The target is a protein from an uncultured bacterium, listed as genome assembly Metasoil_fosmids_resub.

Target sequence, possibly a single domain: MSGRKFQIVVLDRGFVYAGHVAIEGDWVDIEDAINLRYWGTTRGLGQLALEGPTDGTKIDRVGHVRAPIRALISLIDTREESWTQS

Starting nanobody binder, numbered sequentially like the target: QVKLQESGGGLVQPGESLTLSCAVSVRIRVSDLLGWYRQAPGKQREMVASIDFLGKTKYLDSVKGRFTVSRDNTKNTVKLQMNSLKPEDTAIYYCNANILKRSREYDYWGQGTQVTVSS

Structure prediction before any mutation:
């Protein structure tokens, strides 16, 4: 838990999540997870990662996601200050 | 262990305002749902307001337009602004955190703060 980064996770078939990510064997494990249902951006996921959610961003609460590592397309580092201020 | 501590309750006259505050002992996460419930004597506890990480809110119909829930992620606090208070708003108000962890829902509650609106 303490060693996890808050990242945007792009999975196969276009699923996009955000949460605290670890790679555990052949699995991507995402804690505190949300689904990024609508990005609400003009500059894509990079904007979301560096600047955080916008007024147009929509999420669904998920909590915990596990996906096979073969389904992983990319992990995008975030600027954590833009997603939380604590 | 998530601990919640309410403050700001009290005795007021009808039409007056109060602000309730809730300190949350842990960093508020993007998947957490925070909110306020209330319970009047002899009644079931009811949801008053909820707010997600992005600030999307839901309200009990009877308080819409009068109550505003907000959160300050920097201070780990959740607030409930209560305007135009009525005697029927008299209740113990509880801060709540609903946390999704390992596909389970966990509810954490504060001890409550009394709000009394005199008739």
């Amino acid at each position: 838990m303490s060693g996890r980064k808050f990242q945007i996770v792009v999975l196969d078939r276009g699923f996009v999540y955000a949460g605290h990510v670890a790679i555990e064997g052949d699995w991507v494990d995402i804690e505190d997870a949300i689904n990024l249902r609508y990005w609400g951006t003009t500059r894509g996921l990079g904007q979301l990662a560096l600047e955080g959610p916008t007024d147009g961003t929509k999420i669904d609460r998920v909590g915990h996601v596990r996906a096979p590592i073969r389904a992983l397309i990319s992990l995008i580092d975030t600027r954590e200050e833009s997603w939380t201020q604590s | 262990q998530v601990k919640l501590q309410e403050s700001g309750g009290g005795l007021v006259q009808p039409g007056e305002s109060l602000t309730l505050s809730c300190a949350v002992s842990v960093r508020i996460r993007v998947s957490d749902l925070l909110g306020w419930y209330r319970q009047a004597p002899g009644k079931q506890r009811e949801m008053v307001a909820s707010i997600d990480f992005l600030g999307k809110t839901k309200y009990l119909d009877s308080v819409k337009g009068r109550f505003t829930v907000s959160r300050d992620n920097t201070k780990n606090t959740v607030k409930l602004q209560m305007n135009s208070l009525k005697p029927e708003d008299t209740a113990i108000y509880y801060c709540n955190a609903n946390i999704l962890k390992r596909s389970r829902e966990y509810d954490y509650w504060g001890q409550g703060t009394q709000v009394t609106v005199s008739s």

All structures and outcomes here are computed predictions, and none rests on a binding measurement.

Step 1. How does the starting binder respond to Phe53Asn + Leu54Val + Leu100Phe, in its CDR2 and CDR3 loops?

Result: Predicted affinity decreases. Originally, Phe53 packs against target Trp83 and Thr84, Leu54 against target Pro53, Thr57 and Ile59, and Leu100 along target Arg61 to Gly63. The variant cannot be placed reliably, so its contacts are unknown and no single substitution can be blamed.

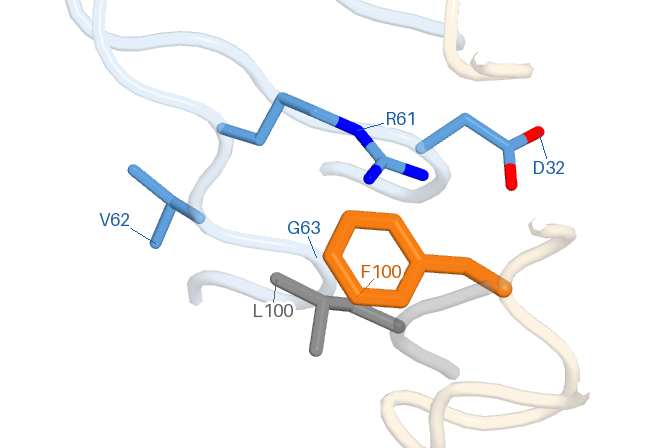
Leu100Phe beside target Asp32, Arg61, Val62 and Gly63, with the old side chain gray, the new one orange and target residues blue. In every panel, a dashed line is a polar contact in that particular model; the discussion ignores those that don't recur across predictions.

Step 2. What does Leu54Val do alone?

Result: It is predicted to strengthen binding. The shorter valine keeps target Pro53 and Ile59 but lets go of Thr57. Meanwhile, binder framework residues Asn73 and Thr74 reach target Thr84 and Gln85, suggesting that a compact hydrophobic side chain lets the binder settle closer. This design becomes the baseline, the running best on which further substitutions are made.

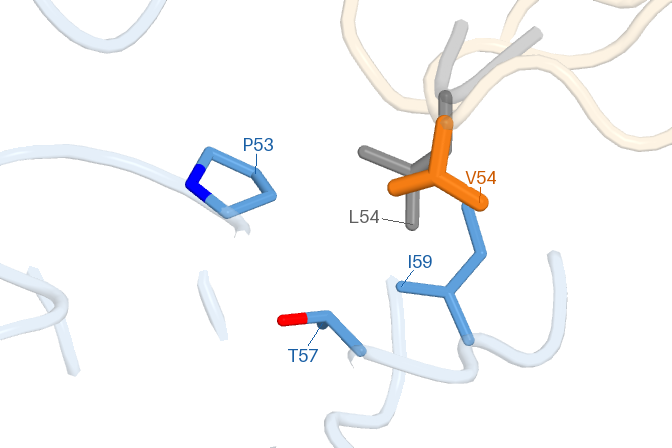
Leu54Val with target Pro53, Thr57 and Ile59.

Step 3. What follows from Asp32Asn in the binder's CDR1?

Result: The calculation disfavors it. Both side chains only graze target Arg61, so the contacts explain little. Asparagine keeps the shape but removes the negative charge, which may be useful near that arginine.

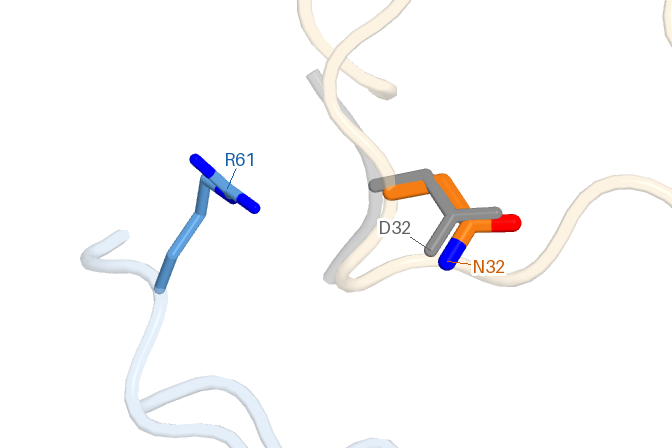
Binder Asp32Asn near target Arg61.

Step 4. How does Leu33Ile, also in CDR1, compare with the baseline?

Result: Predicted binding weakens. Either residue rests against target Arg61, and binder Asn73 even gains contact with target Gln85. The contacts give no clear reason, though isoleucine branches closer to the backbone and may fit less comfortably.

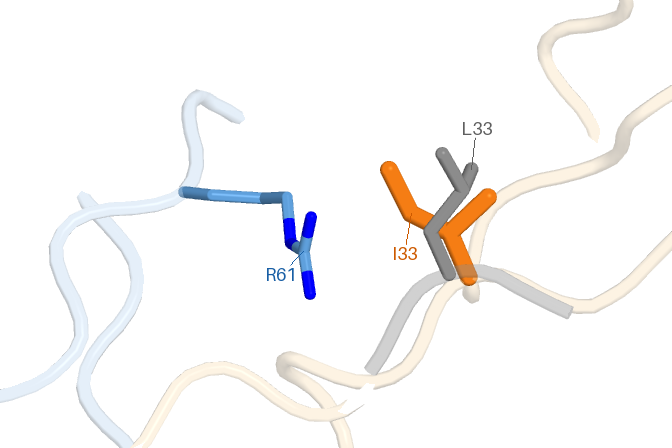
Leu33Ile next to target Arg61.

Step 5. What is the effect of Asn98Pro in CDR3?

Result: Predicted affinity decreases sharply. Asn98 hydrogen-bonds to target Arg61 through both backbone and side chain, while the proline variant has no dependable pose. Proline lacks a polar side chain and constrains the backbone, so it probably disrupts this anchor.

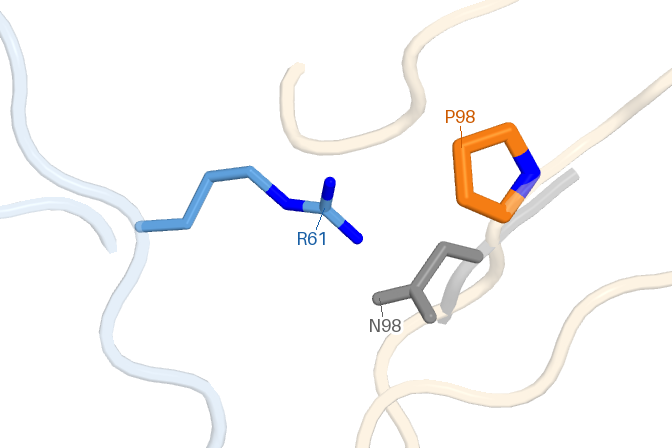
Asn98Pro and target Arg61.

Step 6. How does Leu33Glu + Asn98Gln + Arg102Thr, spanning CDR1 and CDR3, fare?

Result: The combination is strongly disfavored by the calculation. In the baseline, Leu33 and Asn98 hold target Arg61, and Arg102 lies against target His64 and hydrogen-bonds to it. No trustworthy arrangement emerges for the variant. Altering these supports together may be too much, but their separate costs are unknown.

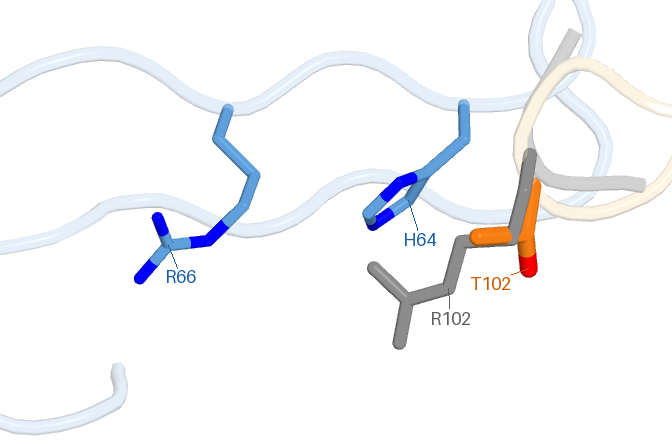
Arg102Thr near target His64 and Arg66, with the variant laid onto the earlier pose.

Step 7. What happens with Val26Ile + Arg27Thr in CDR1, together with Ile99Val in CDR3?

Result: Predicted affinity increases, and the pose shifts. Arg27's salt bridge to target Glu80 gives way to Thr27 packing on target Thr84 and Ser86. Ile26 now brushes target Gln85, while position 99 still only skims target Arg61.

Binder Ile28 and Val30 form backbone-to-backbone hydrogen bonds with target Gln85 and Trp83, respectively, and binder Arg29 meets target Thr84. In exchange, CDR1 gives up packing on target Asp32 and Ile34. Pairing with the target's C-terminal tail plausibly explains the gain, although no one substitution can be credited. All three enter the baseline.

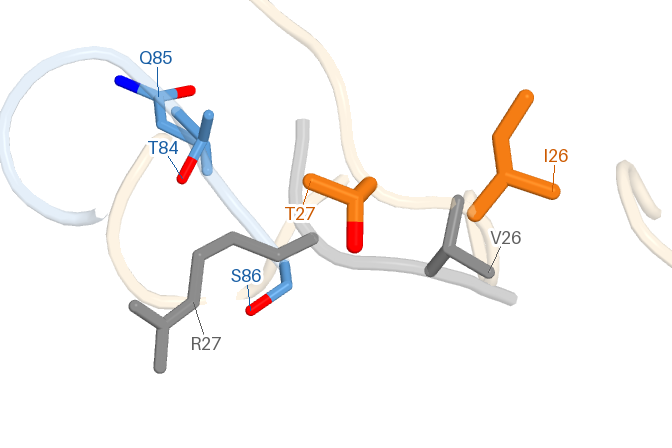
Arg27Thr and Val26Ile along target Thr84, Gln85 and Ser86, with the old binder laid onto the new pose.

Step 8. Where does Thr27Leu + Asn98Ser + Ser103Leu, in CDR1 and CDR3, leave the design?

Result: It is predicted to weaken binding. Leu27 keeps threonine's partners, but Ser98 retains only the backbone bond to target Arg61. Ser103 hydrogen-bonds to target Asp32 and Gly63 and packs on His64, whereas leucine, lacking a hydroxyl, merely grazes His64. The lost polar contacts are a likely cause, though the substitutions are not separated.

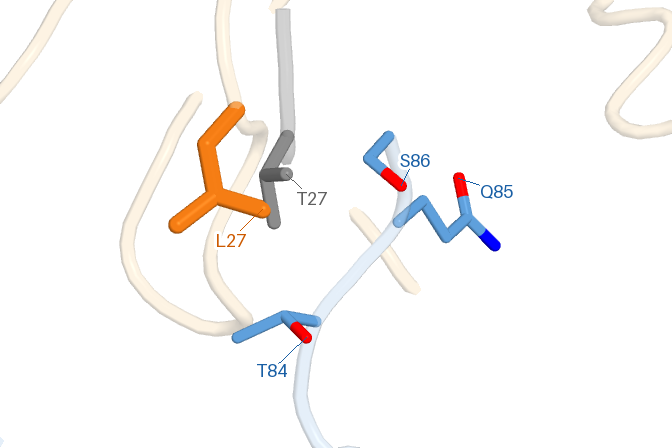
Thr27Leu beside target Thr84, Gln85 and Ser86.

Step 9. What does Asp32Ser do in the binder's CDR1?

Result: A large decrease in affinity is predicted. Serine, like aspartate, hardly reaches target Arg61, yet the backbone bonds from binder Ile28 and Val30 to the tail disappear. A new salt bridge from binder Arg102 to target Glu31 evidently does not compensate. With asparagine also disfavored, the aspartate may contribute through its charge or by shaping CDR1.

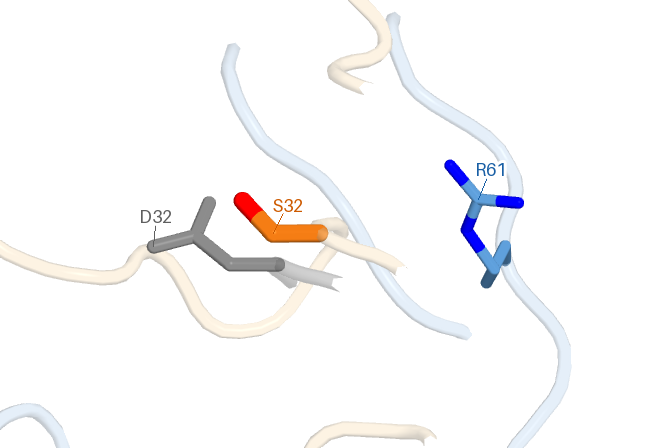
Binder Asp32Ser near target Arg61.

Step 10. How is Asp52Arg in CDR2 received?

Result: The calculation strongly disfavors it. Asp52 only brushes target Ile59, while arginine also approaches target Arg61, bringing positive charges together. Binder Val54 loses its packing on Ile59 too. Repulsion and added bulk may both unsettle the loop.

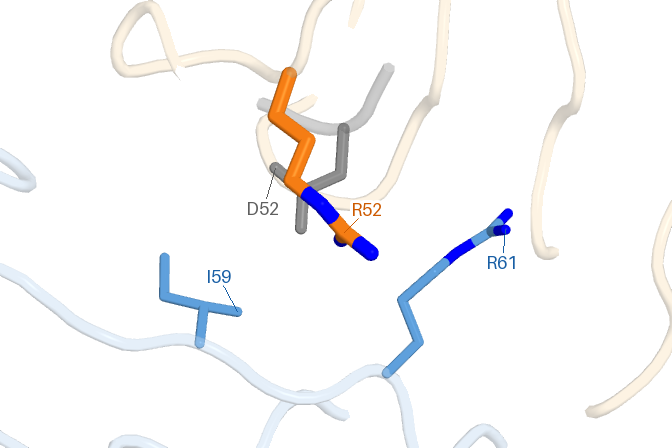
Asp52Arg with target Ile59 and Arg61.

Step 11. What comes of Asp32Gln + Leu33Phe + Asp52Pro, across the binder's CDR1 and CDR2?

Result: Binding is predicted to weaken greatly. The original residues sit by target Arg61 and Ile59, and the variant finds no convincing pose. It removes two negative charges and puts an aromatic ring at position 33, any of which could contribute.

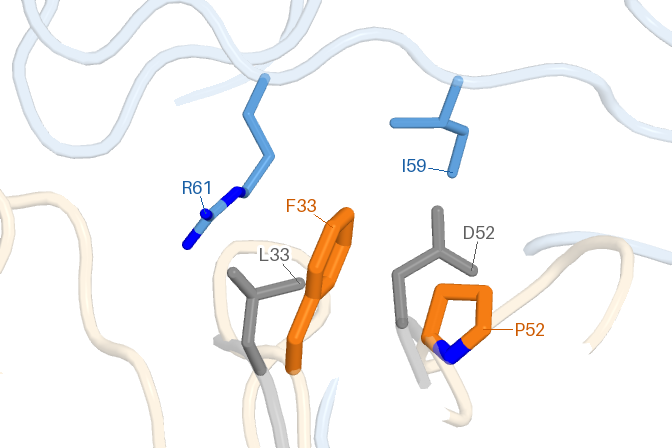
Leu33Phe and Asp52Pro near target Ile59 and Arg61.

Step 12. And what about Asp52Gly on its own?

Result: Predicted affinity decreases, though less than with arginine. Glycine makes no lasting target contact, and binder Val54 again comes away from target Ile59. Since both enlarging and removing the side chain are costly, aspartate probably helps hold CDR2 in position.

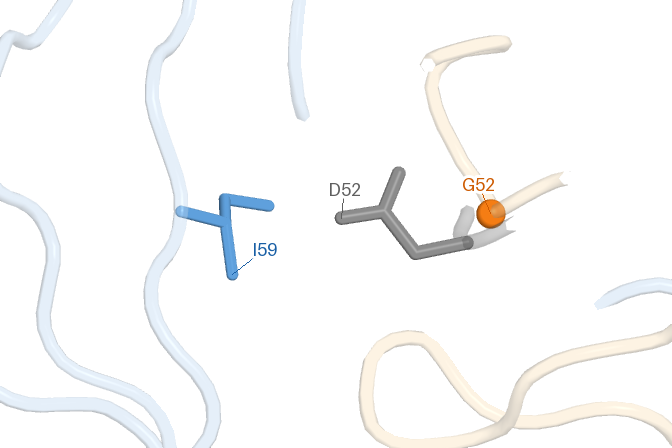
Asp52Gly near target Ile59.

Step 13. How does Arg102Lys in CDR3 compare?

Result: It is disfavored by the calculation. Arg102 now bonds through its backbone to target Asp32, whereas lysine only skims target His64. CDR1 also loses its backbone pairing with the tail and returns to target Asp32 and Ile34. Positive charge alone seems insufficient, and arginine may support the overall pose.

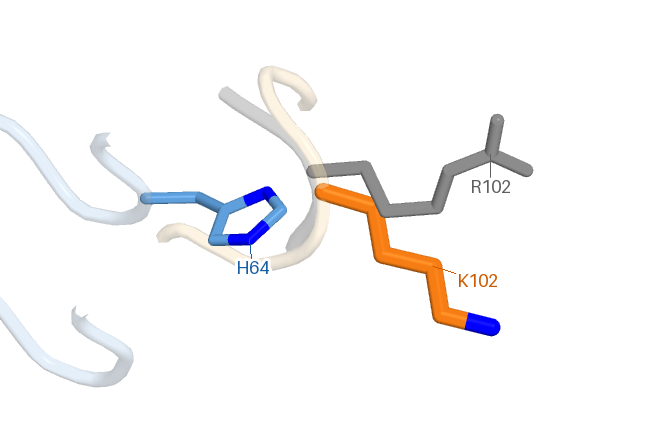
Arg102Lys near target His64, with the old binder laid onto the new pose.

Step 14. What is the outcome of Ile28Asp in CDR1?

Result: It is predicted to weaken binding substantially. Ile28's backbone bond to target Gln85 vanishes, leaving aspartate in faint contact with target Thr84, and binder Val30 loses its bond to target Trp83. Binder Lys101 gains a salt bridge to target Asp32, but the branched, hydrophobic isoleucine probably matters more, by favoring the extended backbone that pairs with the tail.

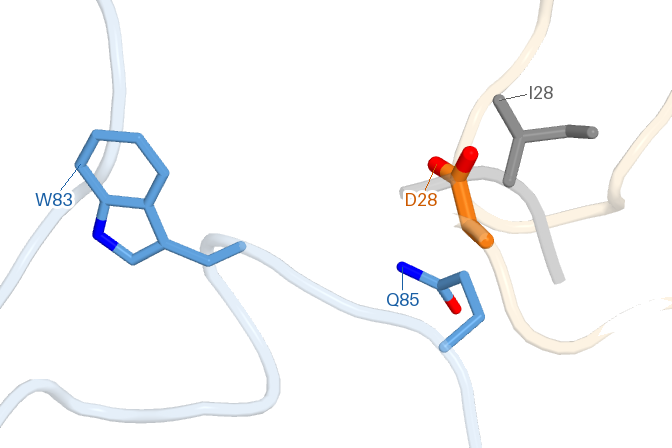
Ile28Asp beside target Trp83 and Gln85.

Step 15. What does the neighboring substitution Arg29Ser bring?

Result: The calculation favors it. Arginine packs against target Thr84, while serine only lightly touches Trp83 and Thr84. Binder framework residue Asn76, however, gains a hydrogen bond to the backbone of target Ser86. Removing a long, flexible side chain may let the tail lie more snugly. Ser29 joins the baseline.

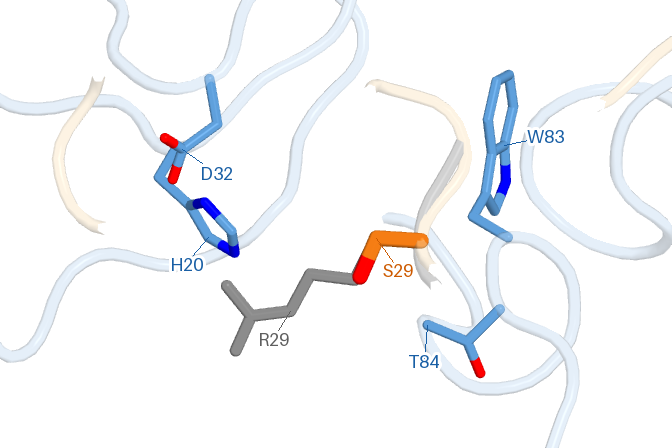
Arg29Ser among target His20, Asp32, Trp83 and Thr84.

Step 16. How does Ile26Ser + Val54Ile + Glu105Gly, one in each CDR, fare?

Result: Predicted affinity decreases markedly. Ser26 grazes target Gln85 as isoleucine does, and Ile54 trades target Thr57, which valine touches in this baseline, for Lys58. Gly105 forfeits glutamate's salt bridge to target Arg61, and binder Asn76 loses its hydrogen bond to target Ser86. This step cannot tell which change matters most.

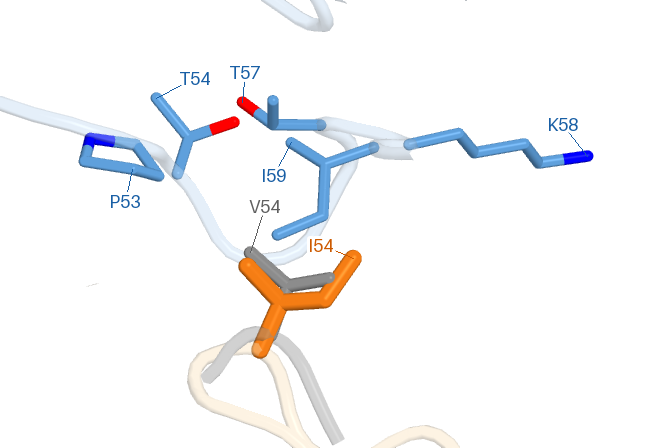
Val54Ile with target Pro53, Thr57, Lys58 and Ile59.

Step 17. What follows from Leu100Arg + Arg102Lys + Glu105Leu, all in CDR3?

Result: A much weaker interaction is predicted. In the baseline, Leu100 packs on target Asp32 and Arg61, Arg102 bonds to that same aspartate, and Glu105 pairs with Arg61. The variant cannot be positioned with confidence. Lys102 is already disfavored alone, and a more positive loop may suit target Arg61 poorly.

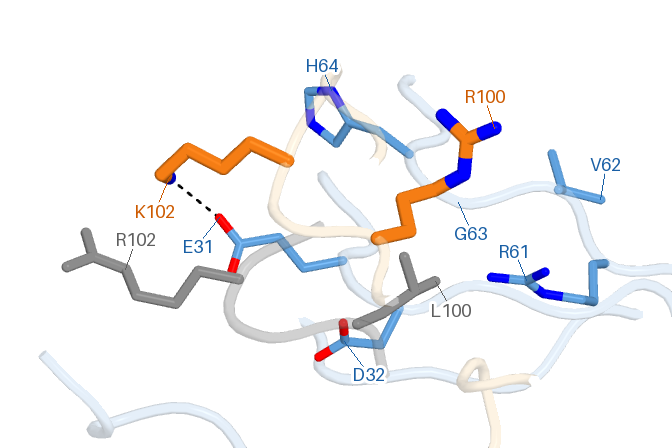
Leu100Arg and Arg102Lys near target Glu31, Asp32, Arg61 and His64.

Step 18. What does Glu105Gly do by itself?

Result: Predicted affinity is essentially unchanged, and the baseline keeps Glu105. The salt bridge to target Arg61 disappears with nothing in its place, so it seems to add little, as is common for charge pairs exposed to water. The loss in step 16 therefore probably involves Ile26Ser, Val54Ile or both.

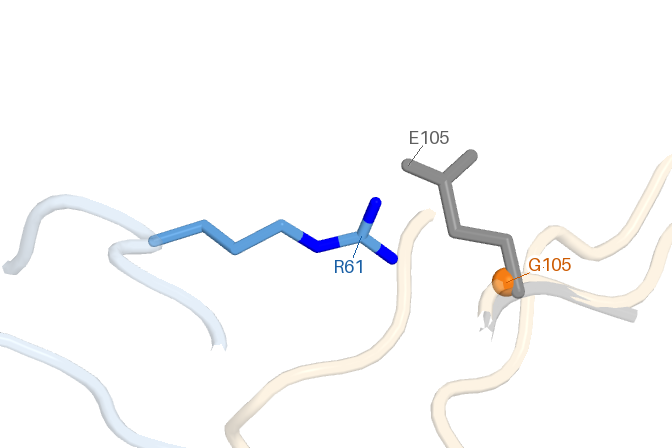
Glu105Gly near target Arg61.

Step 19. What is the effect of Ile26Thr + Val30Ile + Val54Ile, in CDR1 and CDR2?

Result: The calculation disfavors it heavily, and the pose moves. Thr26 loses the light contact with target Gln85, and Ile54 loses target Thr57. Ile30 still packs on target Phe6 and Trp83 and adds Asp32 and Ile34, but lacks valine's backbone bond to Trp83. Binder Ile28's bond to Gln85 goes too. Extra packing apparently cannot replace the tail pairing, though no single substitution is isolated.

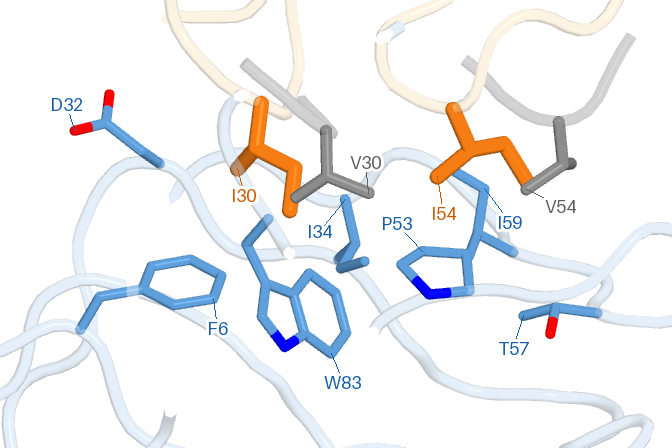
Val30Ile and Val54Ile with target Phe6, Ile34, Pro53, Ile59 and Trp83.

The best design overall is the baseline from step 15, carrying Val26Ile + Arg27Thr + Arg29Ser + Leu54Val + Ile99Val. It has a confidently modelled interface and is predicted to bind far more strongly than the starting nanobody.

Final sequence: QVKLQESGGGLVQPGESLTLSCAVSITISVSDLLGWYRQAPGKQREMVASIDFVGKTKYLDSVKGRFTVSRDNTKNTVKLQMNSLKPEDTAIYYCNANVLKRSREYDYWGQGTQVTVSS

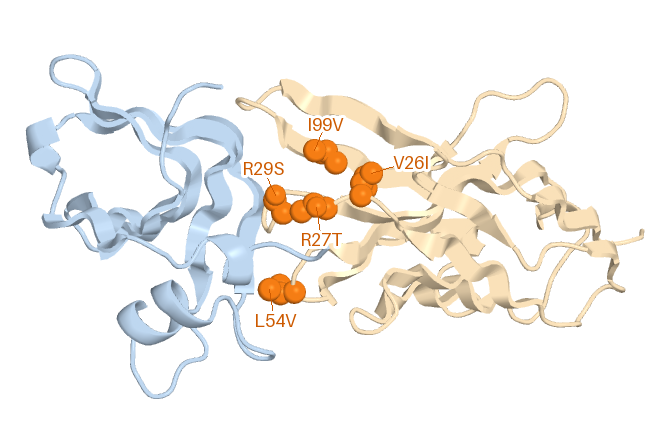
The whole final complex, with the target pale blue, the binder pale orange and side chains that differ from the start shown as orange spheres.

The predictions favor a binder that pairs its backbone with the target's tail, Trp83 to Ser86. Branched, hydrophobic Ile28 and Val30 supply that pairing, with the smaller polar Thr27 and Ser29 alongside and framework Asn73 and Asn76 adding hydrogen bonds. In CDR2, aromatic Phe53 covers target Pro53, Trp83 and Thr84, and compact Val54 suits the patch around target Ile59.

Target Arg61 is the other anchor, favoring packing from binder Leu33 and Leu100 and hydrogen bonds from binder Ser31 and Asn98. Nearby, binder Arg102 and the small, polar Ser103 engage target Asp32, with the serine also reaching Gly63 and His64. The binder's own Asp32 and Asp52 are best kept despite their faint contacts, whereas its Glu105 salt bridge appears dispensable.

The calculations argue against aspartate at binder position 28, proline at 98, isoleucine at 33, lysine at 102 and added positive charge near target Arg61. They also disfavor the variants that gain packing or a salt bridge while giving up the backbone pairing with the tail.